Biochemist: This site on bacterial nucleoside 2-deoxyribosyltransferase mixes oily side chains with charged and polar groups. How does a helical minibinder cover the former while satisfying the latter?

The target sequence is MPIRRIYVASSWRNEFQPAIVNILRRAGHAVFDFRNPGNSLSGQFFKANAAGLSGGFHWSEIDKNWKQWSVEQYVAAMSNSLARKGFTQDMVALTKCDTCVLVAPCGRSAHLELGFAAGAGKRTVILLLPGAMPVMDPELMYKMATICTSVSALVNFLDLVPRWR

The starting binder is REDSRERYKLLREAVKFFNKRMKRKEKGDDIDKEDLIDKFDDFLLKALDNGDDSEDLAEKLMKFLSSSHSDFDDFYYAFRRDRRRRR

Co-folded model of the target and the binder:
């Protein structure tokens, strides 16, 4: 079994993400799980974990009224220490990974992470399960990645495609 | 297809219940959660790759849950009851 350093990009709302992380770990890969950053790739590469960020960053940790923010307040919030710590934590893991797996459906952040990995020349894969899209809404930029439509295809692809010589 | 959507929704709900159940603390029980997680992940991998229609998949899921540790009986009966109400 090949050993990859996998950044899994997804959403808190994607119920399958924990199972995908487990399956990839059972396949022998080191997996960064944004839900539990301290017990995987993040713990190996980001020793000074952001104190108090064991479960990742959310804007409500800065201000419970975040939905009411003006653009100016949103931009100012980018400088908040919790936002900086959360961003740094994720970017360290993303920079140190050799593979990024996007587990759809997911939001803007996961897509930005996939795009960063593709631009950095890393292996990029999208898991797009049948039935995951209630309304068809195709995305051309998915061509930046290999698209797998089954978990078996994902696991087999990551096993067969070389990470190293 | 619409059956692919039904299969996806069924599996999503099963995973949701399973994840909630695995997070609960059980006093006095010596549950091998790693074994149950591995068995459920194996079931899930096969289910996501198989072409079973949603009714056949629902039956396989019920059989899997009924054969699991007795601590999942409330999960099994909740899932079974929800499936019957939707029919």
């Amino acid at each position: 079994m090949p050993i990859r350093r996998i950044y899994v990009a997804s959403s808190w709302r994607n119920e399958f993400q924990p199972a995908i992380v487990n399956i990839l770990r059972r396949a022998g890969h080191a997996v960064f799980d944004f839900r539990n950053p301290g017990n995987s790739l993040s713990g190996q590469f980001f020793k000074a974990n952001a104190a108090g960020l064991s479960g990742g960053f959310h804007w409500s940790e800065i201000d419970k009224n975040w939905k009411q923010w003006s653009v100016e307040q949103y931009v100012a919030a980018m400088s908040n220490s919790l936002a900086r710590k959360g961003f740094t934590q994720d970017m360290v893991a993303l920079t140190k990974c050799d593979t990024c797996v996007l587990v759809a459906p997911c939001g803007r952040s996961a897509h930005l992470e996939l795009g960063f990995a593709a631009g950095a020349g890393k292996r990029t894969v999208i898991l797009l399960l049948p039935g995951a899209m209630p309304v068809m809404d195709p995305e051309l930029m998915y061509k930046m990645a290999t698209i797998c439509t089954s978990v078996s295809a994902l696991v087999n692809f990551l096993d067969l495609v070389p990470r190293w010589r | 297809r619409e059956d692919s959507r039904e299969r996806y929704k069924l599996l999503r709900e099963a995973v949701k219940f399973f994840n909630k159940r695995m997070k609960r603390k059980e006093k006095g029980d010596d549950i091998d959660k790693e074994d149950l997680i591995d068995k459920f992940d194996d079931f899930l991998l096969k289910a996501l790759d198989n072409g079973d229609d949603s009714e056949d998949l629902a039956e396989k899921l019920m059989k899997f849950l009924s054969s699991s540790h007795s601590d999942f009986d409330d999960f099994y009966y909740a899932f079974r009851r929800d499936r019957r109400r939707r029919r």

Structural biologist: We can compare each variant with the working design, the best so far. All structures and changes in binding here are computed, with no measurement to confirm them.

Biochemist: What happens with R5E, R7L and L65I in the binder?

Structural biologist: R5 hydrogen-bonds to the backbone of target G131 and rests against target P134; R7 and L65 make no steady contact. The predicted effect is negative, and no reliable pose emerges. Glutamate cannot donate arginine's hydrogen bond, but that need not be the cause.

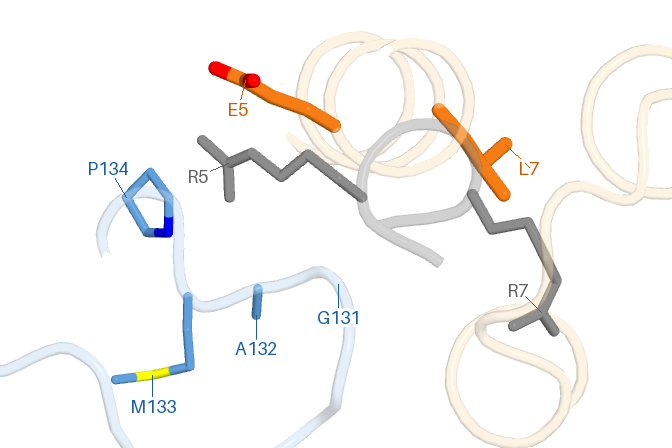
R5E and R7L near target G131 and P134, with old side chains gray, new ones orange and target residues blue. In every panel, a dashed line is a polar contact in that particular model; the discussion ignores those that don't recur across predictions.

Biochemist: And R5V, D38N and D41E?

Structural biologist: R5 meets target G131 and P134, D38 forms a salt bridge with target R26, and D41 grazes the surrounding helix. The set is predicted to be tolerated, without gain, so it is not kept. V5 retains only target P134, N38 loses the salt bridge, and E41 bonds to target N22 and R26, perhaps compensating.

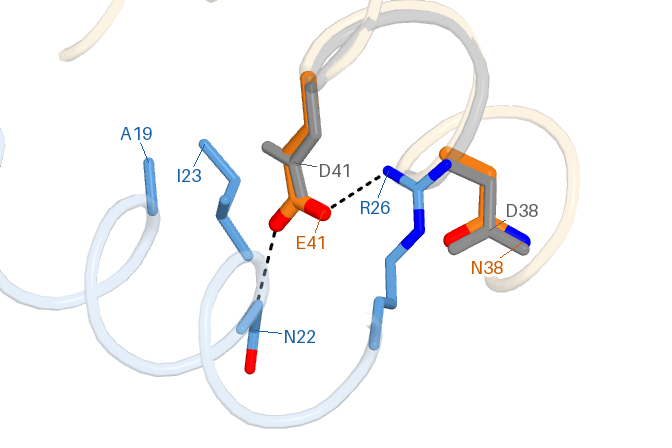
D41E and D38N with target A19, N22, I23 and R26.

Biochemist: What about Y8H, D41Y and L44Q?

Structural biologist: Y8 lies against target F16, L129, G131 and A132. L44 also touches target F16, while D41 makes only glancing contact. This variant is predicted to be severely damaging and cannot be placed confidently. More polar side chains at 8 and 44 may suit this oily patch poorly.

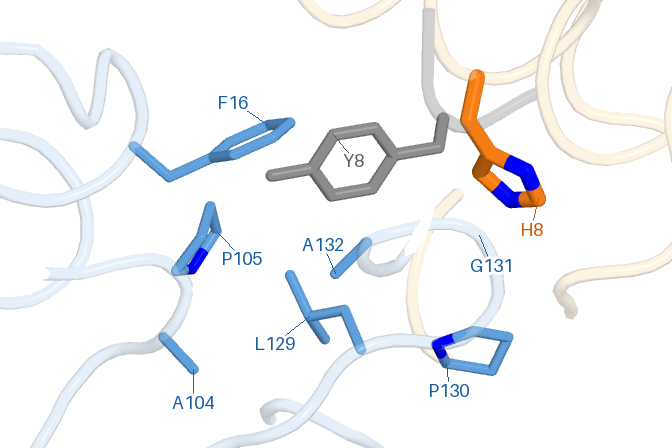
Y8H laid onto the earlier pose, near target F16 and L129.

Biochemist: How do Y8R, L11M and D41N fare?

Structural biologist: Y8 and L11 both contact target F16, and D41 brushes target N22 and its neighbours. The predicted effect is strongly negative, with no dependable pose. Putting a charge in place of the aromatic ring is a plausible cause, though this combination cannot establish it.

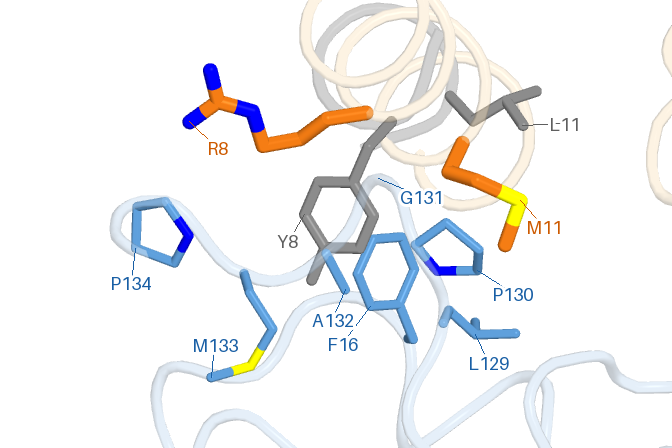
Y8R and L11M with target F16, L129 and G131.

Biochemist: And K16V alone?

Structural biologist: K16 leans on target E15. Valine is predicted to be tolerated, and the working design stays unchanged. V16 keeps the contact, suggesting that lysine's charge adds little here.

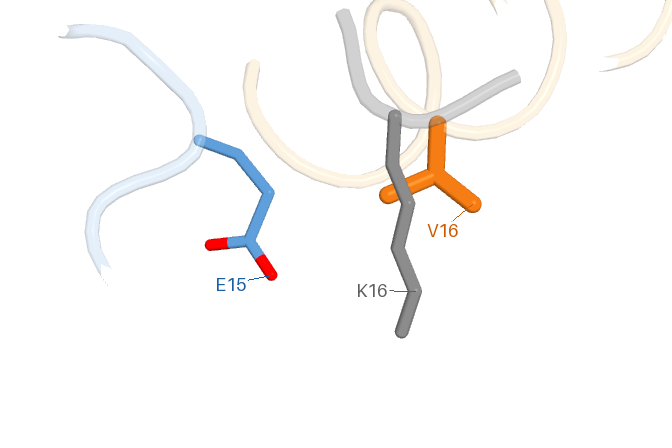
K16V beside target E15.

Biochemist: What does E34Q do?

Structural biologist: E34 has no steady partner on the target. The substitution is predicted to be advantageous and enters the working design. Q34 hydrogen-bonds to target N22, as binder D38 now does too. An amide can both donate and accept hydrogen bonds, and removing a charge may ease repulsion along this acidic stretch of the binder.

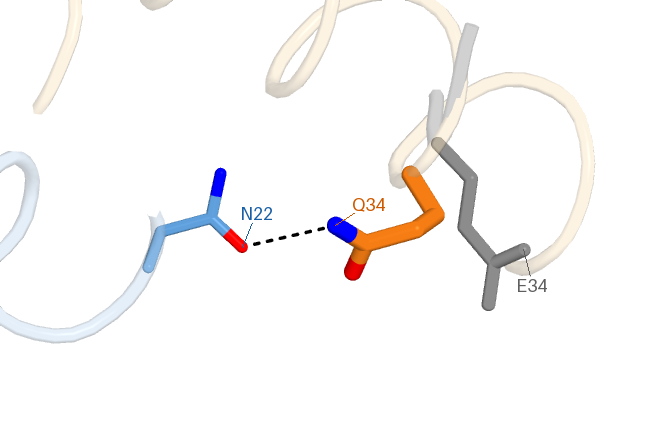
E34Q beside target N22.

Biochemist: What of Y8E, V15S and D49A?

Structural biologist: Y8 sits in the patch around target F16, V15 touches target E15 and F16, and D49 hydrogen-bonds to target S152. A large negative effect is predicted, and the pose is uncertain. The variant probably sacrifices both nonpolar packing and hydrogen bonding, in unknown proportions.

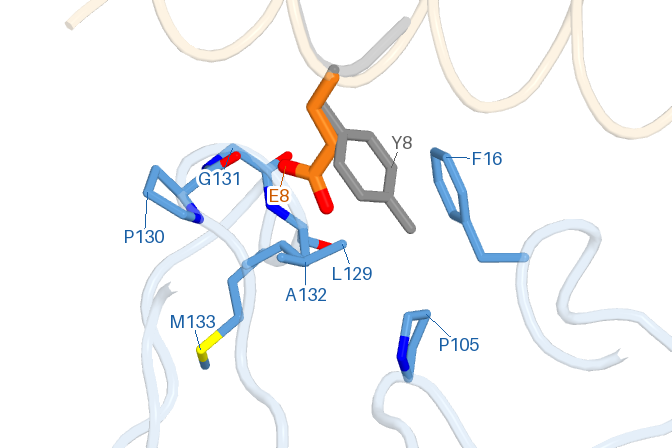
Y8E superimposed on the earlier pose, with target F16, L129 and A132.

Biochemist: And L11A, Q34E and L44A?

Structural biologist: Both leucines contact target F16, and Q34 bonds to target N22. Together the substitutions are predicted to be damaging. A11 still reaches target F16, but E34 and A44 lose their partners, and binder L48 leaves target L129. New contacts with target A19 and S150 apparently cannot offset the thinner packing and missing amide.

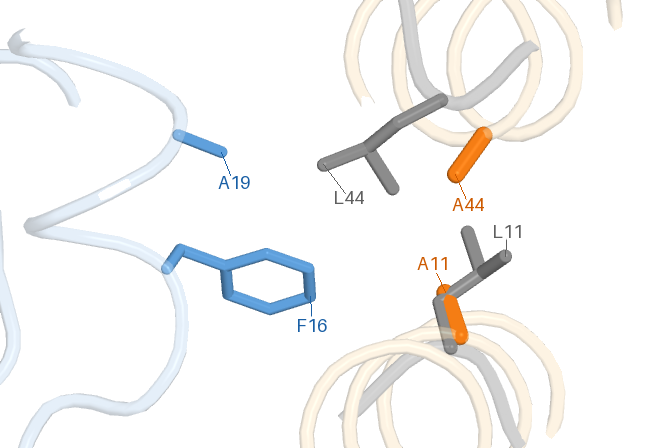
L11A and L44A with target F16 and A19.

Biochemist: How about S4K, Y8Q and V15R?

Structural biologist: S4 touches target P130, while Y8 and V15 help cover target F16. The prediction is strongly negative, with no trustworthy placement. Flexible polar side chains are probably poor replacements for a ring and a compact hydrophobic group.

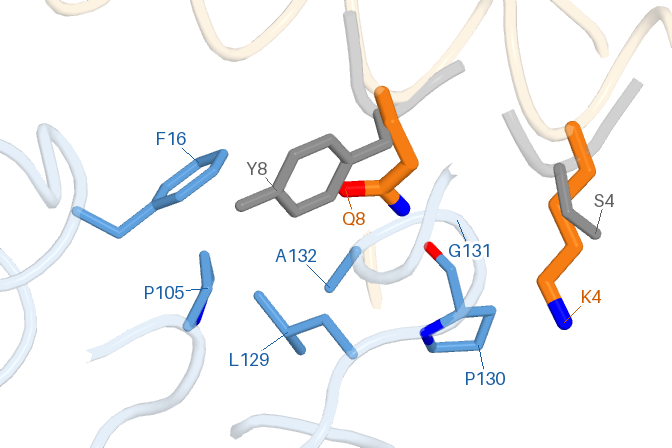
Y8Q and S4K laid onto the earlier pose, near target F16 and P130.

Biochemist: What comes of K23R, D38N and L45A?

Structural biologist: K23 has no lasting contact, D38 bonds to target N22 and R26, and L45 meets target V151. The predicted effect is positive, and all three are carried forward. N38 keeps the hydrogen bond to target N22 and touches target R26 without a salt bridge. A45 still reaches target V151, and R23 has no steady partner. These contacts do not explain the gain.

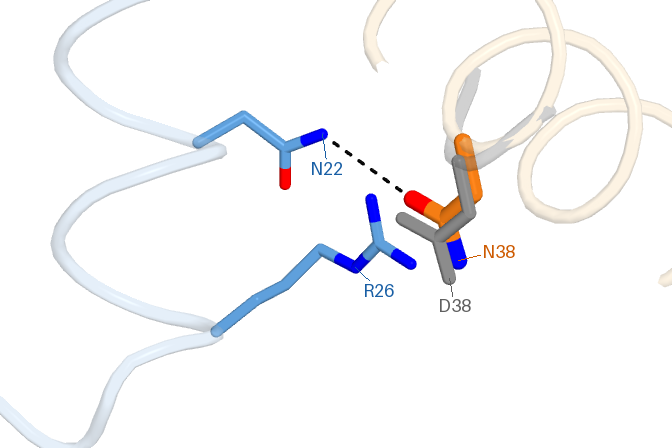
D38N with target N22 and R26.

Biochemist: And Y8R by itself?

Structural biologist: The tyrosine spans target F16, L129, G131 and A132. Replacing it is predicted to be highly damaging, leaving no convincing pose. Here the effect belongs to one position: a broad ring likely fits this surface, whereas arginine's charge is costly to shield from water.

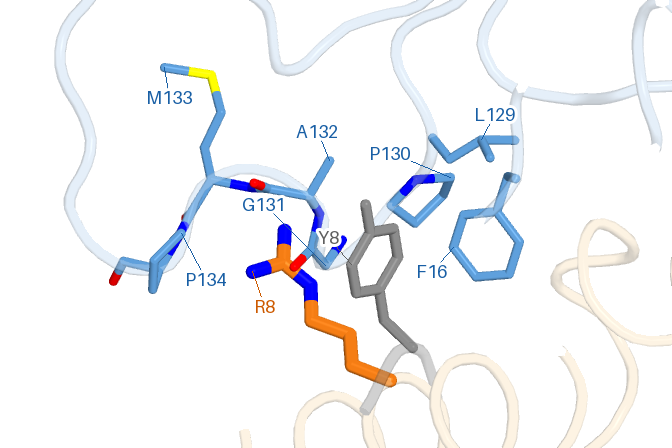
Y8R overlaid on the earlier pose, with target F16, L129 and G131.

Biochemist: What about D41E, L44Y and L48V?

Structural biologist: D41 now touches target A19 and bonds to target N22. L44 meets target F16, and L48 bridges target F16, L129 and V151. The predicted effect is sharply negative, and the placement is unresolved. Since D41E appears in an earlier tolerated set, crowding at 44 or lost reach at 48 seems the likelier cause.

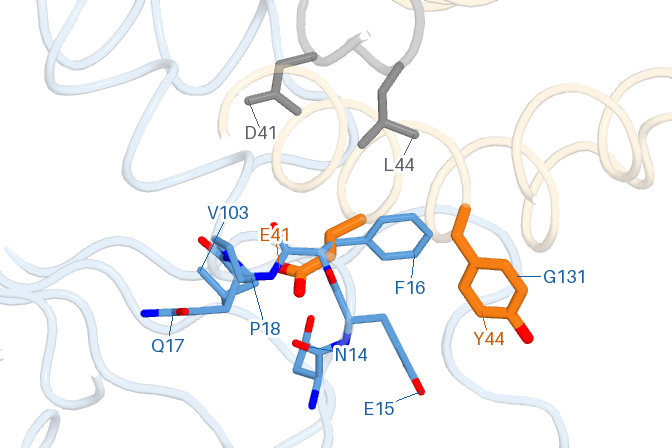
D41E and L44Y laid onto the earlier pose, near target E15, F16 and P18.

Biochemist: And M22A, D35R and L36I?

Structural biologist: None of these binder residues steadily touches the target. The trio is predicted to be advantageous and joins the working design. The new side chains make no steady contact either, so the interface offers no direct explanation.

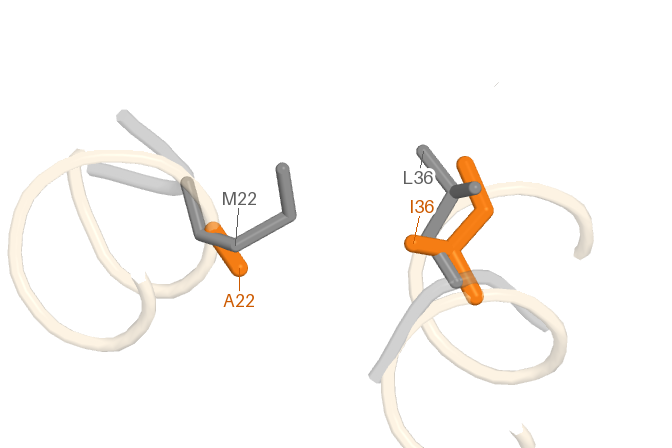
M22A and L36I, with no target residue close enough to draw.

Biochemist: How do Y8R, N50P and A58G turn out?

Structural biologist: Of these, only Y8 engages the target, around its F16 and L129. The combination is predicted to be very damaging, with no credible pose. Y8R could suffice, given its effect alone, although glycine may also loosen the binder's third helix.

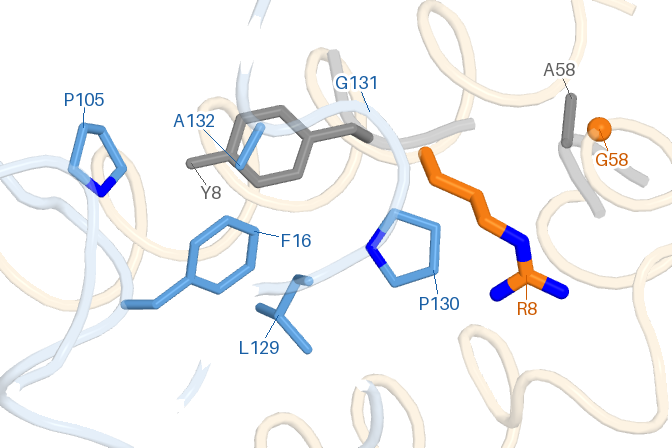
Y8R and A58G superimposed on the earlier pose, with target F16 and L129.

Biochemist: And A14M, K16V and N50P?

Structural biologist: K16 touches target E15; A14 and the loop residue N50 lack steady partners. The predicted effect is negative. V16 keeps its contact, M14 makes none, and P50 meets target P130 and S150, but binder D49 loses its hydrogen bonds to target V151 and S152. Proline may reshape the neighbouring backbone and displace D49, though A14M could also contribute.

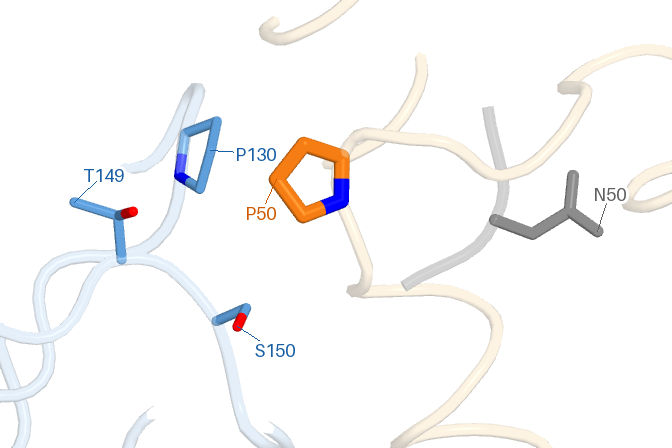
N50P near target P130, T149 and S150, with the old binder laid onto the new pose.

Biochemist: Which design comes out best overall?

Structural biologist: The one carrying M22A, K23R, E34Q, D35R, L36I, D38N and L45A. It is predicted to be far better than the start, with a confidently modelled interface in which binder R23 also touches target P18.

Its sequence is REDSRERYKLLREAVKFFNKRARRKEKGDDIDKQRIINKFDDFLAKALDNGDDSEDLAEKLMKFLSSSHSDFDDFYYAFRRDRRRRR

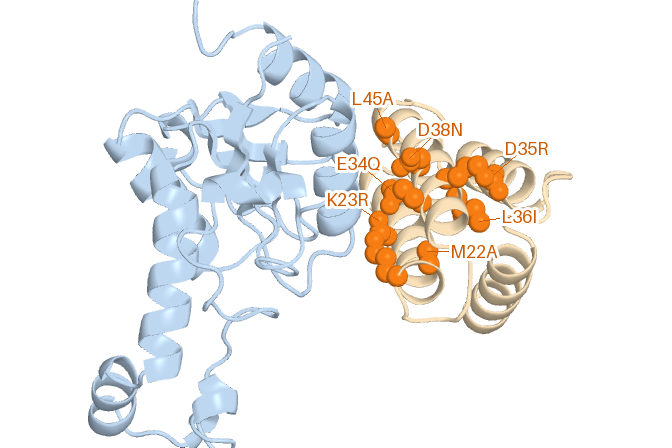
The whole final complex, with the target pale blue, the binder pale orange and side chains that differ from the start as orange spheres.

Biochemist: So what does this target want from a binder?

Structural biologist: The predictions favor hydrophobic cover for target F16, L129 and V151. The clearest case is tyrosine at binder position 8. L11, V15, L44 and L48 complete that cover, although they are only ever changed in combinations. Position 45 can be as small as alanine, and 16 accepts valine.

Around that patch, they favor polar partners: a neutral amide at 34, joined by N38 and D41, for target N22; acidic D42 for target R26; and D49 for hydrogen bonds to target V151 and S152. They argue against swapping Y8 for a charged or more polar residue and, less conclusively, against resizing the leucines around target F16 or placing proline beside D49.